Student: The target is a type III secretion system chaperone from Pseudomonas chlororaphis: MSITHSVLRQLSSQSGLPGLAFDDSGLCQLRVDDLKLALYDNHALNCLTLLCELPTLPAHAPDPSTHARLALTYQFKALHEDMPIIGLNSPSNTLVAMQHLPLTQLSIERLSQAIGALIDWSNNWESELAALESASDAPRPHSYV
The starting binder is an antibody Fv, heavy-chain then light-chain: VH: DVQLQESGPSLVKPSQTLSLTCSVTGDSVYFSRWSWIRKFPGNRLEYMGYVLLGDDTYYNPSLKSRISITRDTSKNQYYLDLNSVTTEDTATYYCANLRRAYWGQGTLVTVSA VL: DIVLTQSPATLSVTPGNSVSLSCRASQSIGHNLHWYQQKSHESPRLLIKYVIMLMSGIPSRFSGSGSGTDFTLSINSVETEDFGMYFCQQSKSYPYTFGGGTKLEIK
Where do they meet, and how far can I trust the answer?

Tutor: Everything here, structures and binding effects alike, is inferred by computation, not observed in an experiment. Numbering runs sequentially along each chain, so it won't match the usual antibody schemes. The modelled site combines target helices, including the stretches around S112 to D120 and N123 to S134, with a strand at L30 to L35. It has greasy patches (L11, L17, L30, I115, I119) beside acidic residues (D33, D34, D120, E126). Heavy-chain CDR-H1 covers the L11 to L30 side, CDR-H2 sits over S112 and I115, and CDR-H3 reaches D33, D34 and E126. The light-chain lies along N123 to S134.

Student: Start with heavy-chain R99P, in CDR-H3. R99 forms salt bridges with the target's D34 and E126, hydrogen-bonds to N123, and packs against D33 and L35. Would this variant outcompete the baseline?

Tutor: No, it would plausibly lose, and by a wide margin. The baseline keeps R99. P99 has no reliable modelled placement, so there are no new contacts to read. The likely reason is charge: proline cannot replace arginine's pairing with two acids.

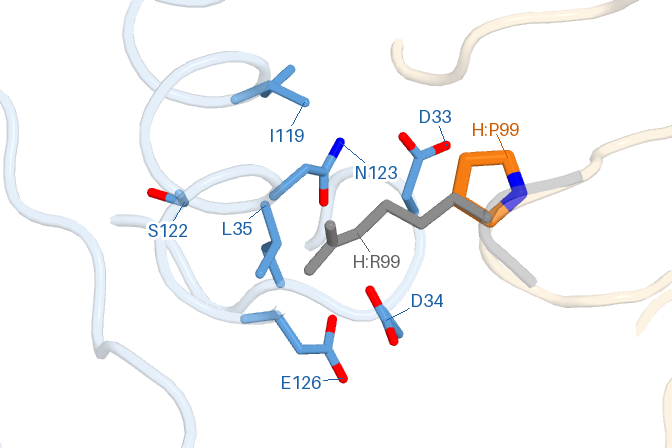
Heavy-chain R99P with the target's D33, D34, L35, I119, S122, N123 and E126; old side chain gray, new one orange, target residues blue. Here and below, any dashes link polar atoms that lie close in one sampled model; some don't hold up in repeat predictions, and the text doesn't count them.

Student: Next, heavy-chain F31G in CDR-H1. F31 packs against the target's L11, S15, L17, L30 and V32. What is the expected affinity change?

Tutor: A large decrease, so F31 stays. The model can't place G31 with confidence either. Glycine has no side chain to cover that largely greasy patch, which probably accounts for much of the predicted loss.

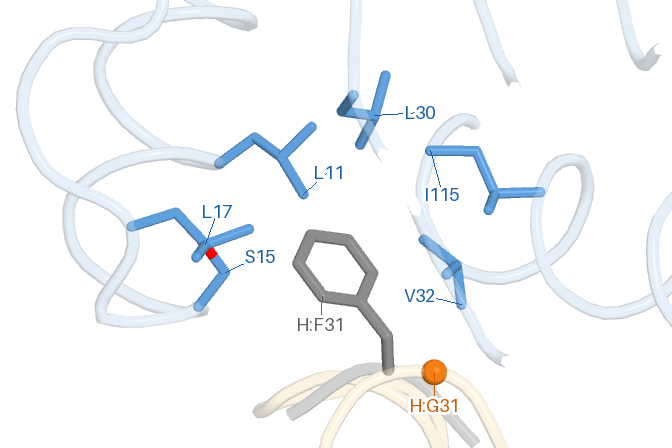
Heavy-chain F31G with the target's L11, S15, L17, L30, V32 and I115.

Student: Hey, light-chain Y50S: good idea or bad idea for binding? Y50, in CDR-L2, packs against the target's E126 and S127 and hydrogen-bonds to the backbone of N123.

Tutor: Bad idea; predicted binding drops sharply, and Y50 stays. S50 has no dependable placement, so the contacts can't show what went wrong. Losing the tyrosine's contacts may contribute, but one substitution can't tell us what this position needs.

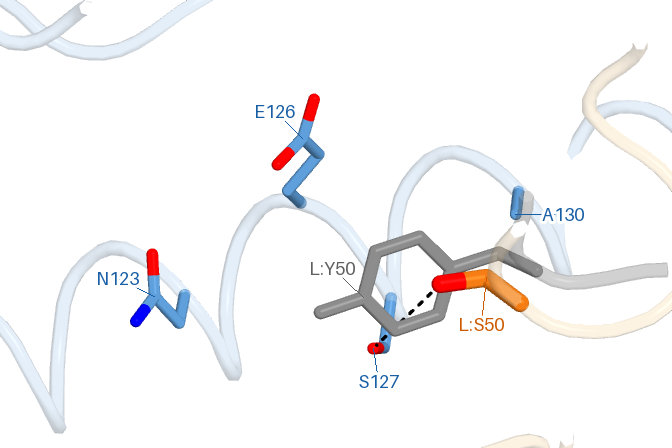
Light-chain Y50S with the target's N123, E126, S127 and A130.

Student: What about light-chain Y50R, at the same position and with the same contacts at stake? There is an acid, E126, nearby. Does it beat the baseline?

Tutor: Plausibly not; it is predicted to fall far behind, and the baseline is unchanged. R50 isn't confidently placed, so no pairing with E126 can be claimed. An acid nearby doesn't guarantee a salt bridge, and the contacts leave the cause open.

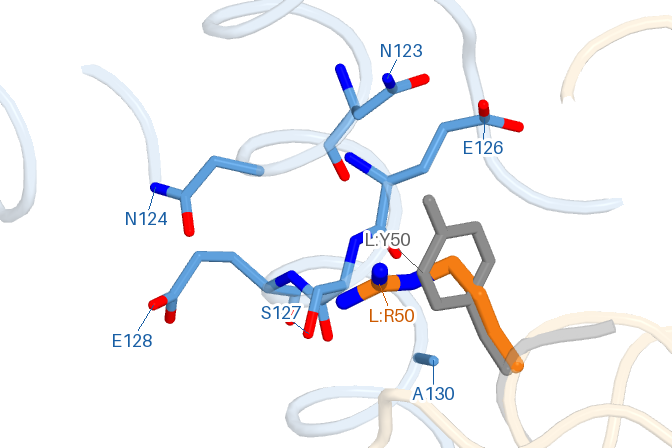
Light-chain Y50R, laid onto the earlier design's pose, with the target's N123, N124, E126, S127, E128 and A130.

Student: Now light-chain Y94R, in CDR-L3. Y94 has no steady contact with the target. What affinity change do you expect?

Tutor: An increase, a plain one, and R94 is carried forward into the baseline. In the model, R94 forms a salt bridge with the target's D120, which heavy-chain R33 already engages. Heavy-chain R33 and L52 also gain packing on I119. The likely reason is opposite charge: a residue that was doing little now meets an acid.

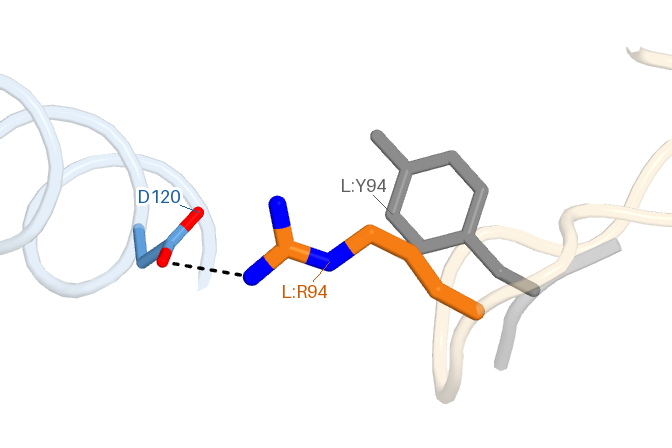
Light-chain Y94R with the target's D120.

Student: On that new baseline, heavy-chain L53R. L53, in CDR-H2, packs against the target's S112 and I115, and its backbone hydrogen-bonds to S112. Good idea or bad idea?

Tutor: Bad idea; the predicted drop is large, and L53 remains. R53 has no trustworthy placement. A plausible reason is that a long, charged side chain poorly replaces a compact greasy one beside I115.

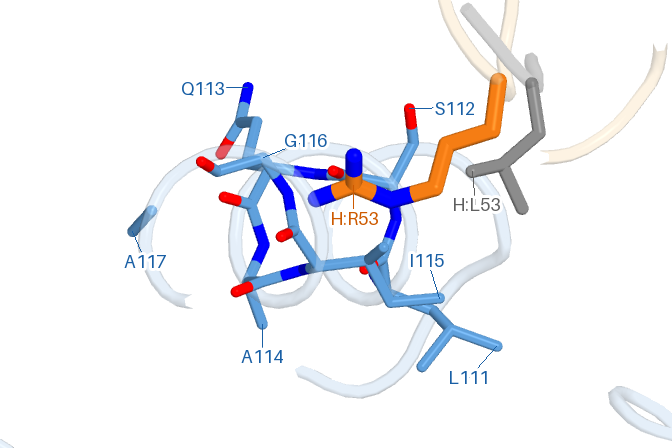
Heavy-chain L53R, laid onto the earlier design's pose, with the target's L111, S112, Q113, A114, I115, G116 and A117.

Student: Then heavy-chain L53Y, which puts an aromatic ring there instead of a charge. The same leucine contacts are at stake. Would it win against the baseline?

Tutor: No, it is predicted to lose heavily, so L53 stays again. Y53 can't be placed with confidence. Since the charged and uncharged replacements both fail and both are larger than leucine, size is a reasonable suspect, though not a proven one.

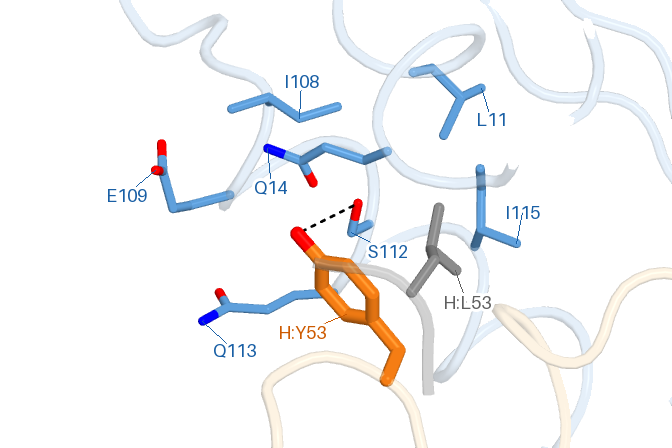
Heavy-chain L53Y with the target's L11, Q14, I108, E109, S112, Q113 and I115.

Student: Back to light-chain position 50, with Y50N. Y50 still packs against the target's E126 and S127 and hydrogen-bonds to the N123 backbone. What is the expected change?

Tutor: An increase, again a plain one, and N50 joins R94 in the baseline. N50 itself keeps only packing on S127, and light-chain M53 loses contact with L129. Elsewhere, the backbones of heavy-chain F31 and R33 gain hydrogen bonds to D33, and heavy-chain R99 gains packing on D34. The benefit may come from that resettling, but the contacts don't explain why asparagine succeeds where serine failed. Serine was also tried before R94 was present, so the comparison isn't clean.

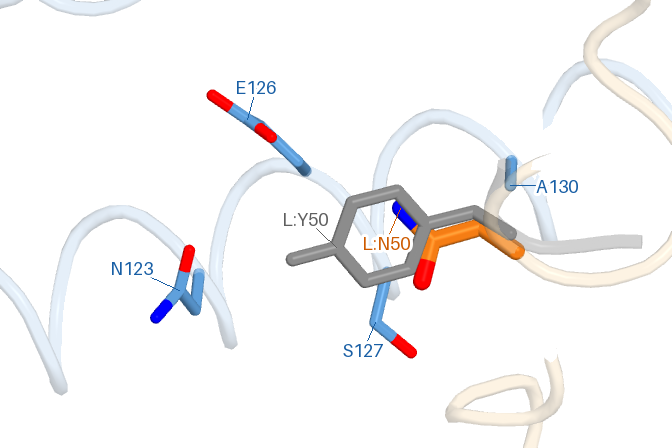
Light-chain Y50N with the target's N123, E126, S127 and A130.

Student: Hey, heavy-chain F31Y: good or bad for binding? F31 packs against the target's L11, S15, L17, L30 and V32, and its backbone now hydrogen-bonds to D33's backbone.

Tutor: Neither, really; predicted binding holds steady, and the baseline keeps F31. Y31 retains packing on S15, L17 and L30 and the backbone bond, but loses L11 and V32. Heavy-chain R99 also loses its packing on D34. Keeping an aromatic ring probably preserves most of what glycine gave up.

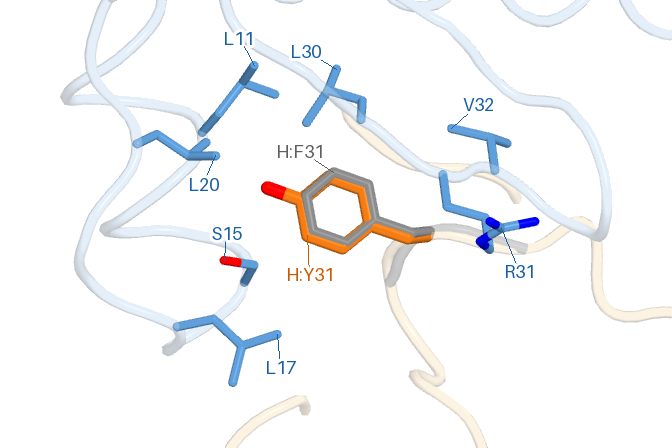
Heavy-chain F31Y with the target's L11, S15, L17, L20, L30, R31 and V32.

Student: Heavy-chain L52F, in CDR-H2, next to the sensitive L53. L52 packs against the target's I119. Does this variant outcompete the baseline?

Tutor: Yes, plausibly it would, by a plain margin, and F52 is carried forward. F52 packs against I115 and G116 as well as I119, and light-chain M53 gains contact with E126. In exchange, the backbone hydrogen bonds from heavy-chain F31 and R33 to D33 disappear, as does heavy-chain S32's packing on D33. The larger greasy surface over I115 and I119 is the likely gain.

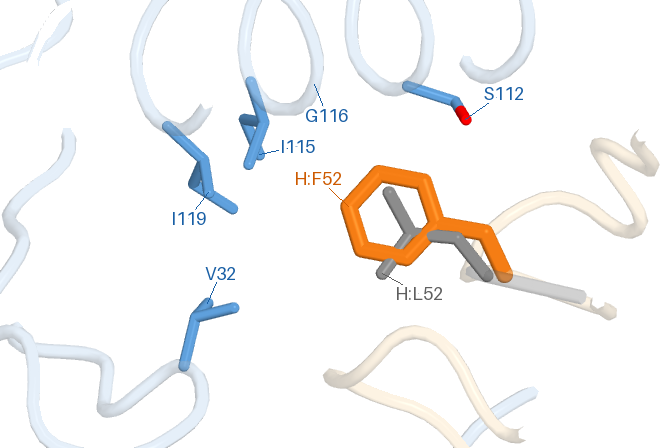
Heavy-chain L52F with the target's V32, S112, I115, G116 and I119.

Student: Light-chain I52R, in CDR-L2. I52 packs against the target's A130 and E133. What affinity change is expected?

Tutor: None to speak of, so I52 stays. R52 packs against S134 instead, with no salt bridge to E133 in the model. The F31 backbone bond to D33 returns, while heavy-chain N97 loses its hydrogen bond to D33, and light-chain H31 and M53 lose packing on A130 and E126 respectively. These gains and losses may roughly cancel.

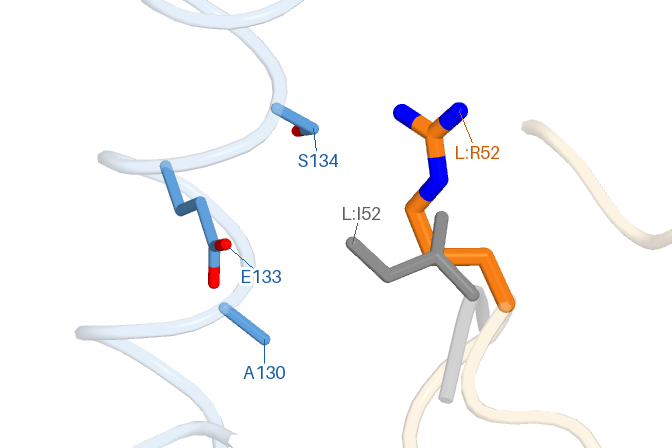
Light-chain I52R with the target's A130, E133 and S134.

Student: Light-chain M53N, one residue along. M53 packs against the target's E126 and A130. Good idea or bad?

Tutor: Neither; predicted binding is about level, and the baseline keeps M53. N53 makes only slight contact with A130 and E133. Methionine's packing here probably contributes little overall.

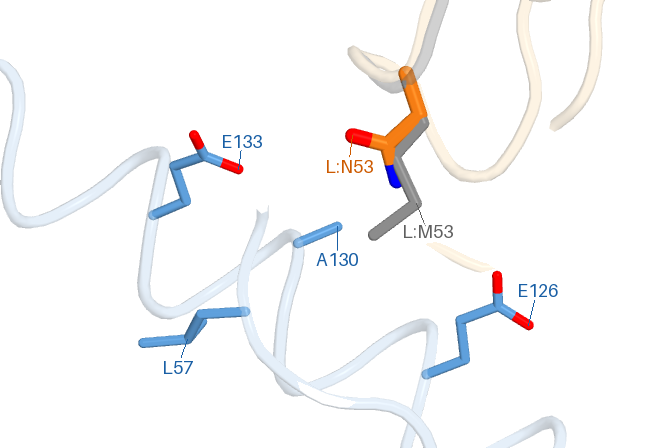
Light-chain M53N with the target's L57, E126, A130 and E133.

Student: Heavy-chain D27N, in CDR-H1. D27 forms a salt bridge with the target's R31. Would removing the charge beat the baseline?

Tutor: Plausibly not; the two look evenly matched, and D27 stays. N27 has no steady contact. Heavy-chain F31 gains V32 and light-chain H31 gains S134, while heavy-chain Y30 loses L11, R33 loses its hydrogen bond to G116's backbone, and F52 loses I115. The salt bridge seems to add little, perhaps because other contacts compensate.

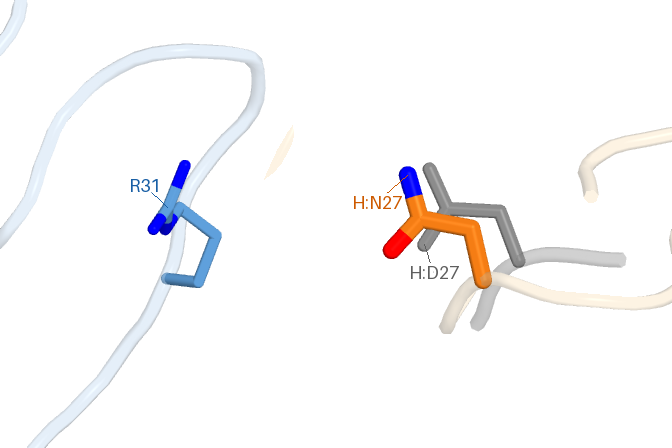
Heavy-chain D27N with the target's R31.

Student: Heavy-chain Y30F removes just a hydroxyl. Y30 packs against the target's L11, Q14 and S15 and hydrogen-bonds to Q14. What change is expected?

Tutor: A decrease, plain rather than large, so Y30 stays. F30 keeps all three packing contacts but loses the hydrogen bond to Q14. That lost bond is the likely reason, since little else changes.

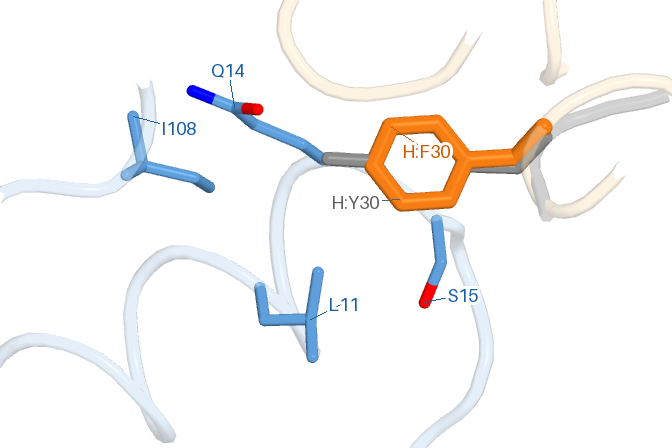
Heavy-chain Y30F with the target's L11, Q14, S15 and I108.

Student: Heavy-chain G54R, in CDR-H2. G54 only grazes the target's Q14, I108 and S112. Good idea or bad idea?

Tutor: Bad idea; predicted binding drops plainly, and G54 stays. R54 does gain packing on E109 and S112, heavy-chain S28 gains L17, and F31 gains V32. But Y30 loses L11, R33 loses the G116 backbone bond, and F52 loses I115. D27N showed those same three losses without a clear penalty, so they don't explain the drop by themselves. The bulk of arginine may be part of it.

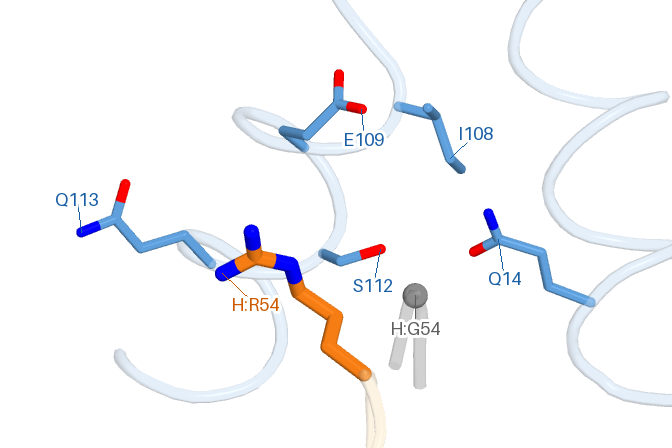
Heavy-chain G54R with the target's Q14, I108, E109, S112 and Q113.

Student: So which design stands as the overall best?

Tutor: The one carrying light-chain Y94R, light-chain Y50N and heavy-chain L52F, predicted to be far better than the start: VH: DVQLQESGPSLVKPSQTLSLTCSVTGDSVYFSRWSWIRKFPGNRLEYMGYVFLGDDTYYNPSLKSRISITRDTSKNQYYLDLNSVTTEDTATYYCANLRRAYWGQGTLVTVSA VL: DIVLTQSPATLSVTPGNSVSLSCRASQSIGHNLHWYQQKSHESPRLLIKNVIMLMSGIPSRFSGSGSGTDFTLSINSVETEDFGMYFCQQSKSRPYTFGGGTKLEIK

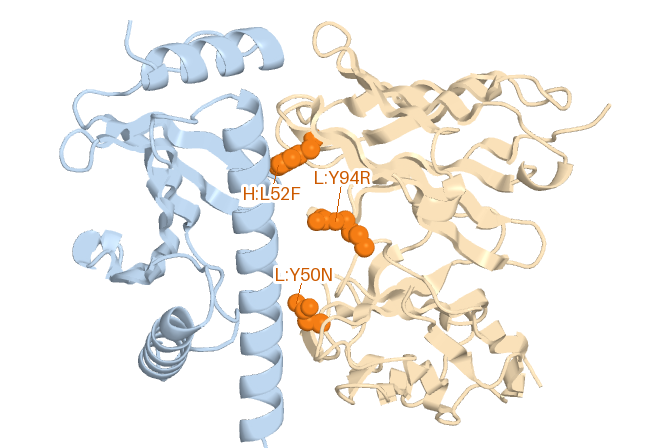
The whole final complex, target pale blue and binder pale orange, with the side chains that differ from the start as orange spheres.

Student: What does this target want from a binder?

Tutor: The predictions favor matching its mix of greasy and acidic surface. At heavy-chain 99, keep arginine for D34 and E126; proline is heavily penalized. At light-chain 94, arginine suits D120. At heavy-chain 31, keep an aromatic ring, since phenylalanine and tyrosine look equivalent and glycine fails. At heavy-chain 30, keep tyrosine, whose hydroxyl appears to matter near Q14.

In CDR-H2, the predictions favor phenylalanine at 52 over I115 and I119, but leucine at 53, where arginine and tyrosine both fail badly. Neighbors can want different sizes. Avoid arginine at 54, even though it adds contacts.

Light-chain 50 favors asparagine over tyrosine, while serine and arginine did badly in the earlier background; treat that as a finding without a clear mechanism. Heavy-chain 27 and light-chain 52 and 53 tolerate the single changes tried, so they look like poor places to seek large gains. Heavy-chain R33 and light-chain K49 also pair with acids in the model, but neither was varied, so their importance remains untested.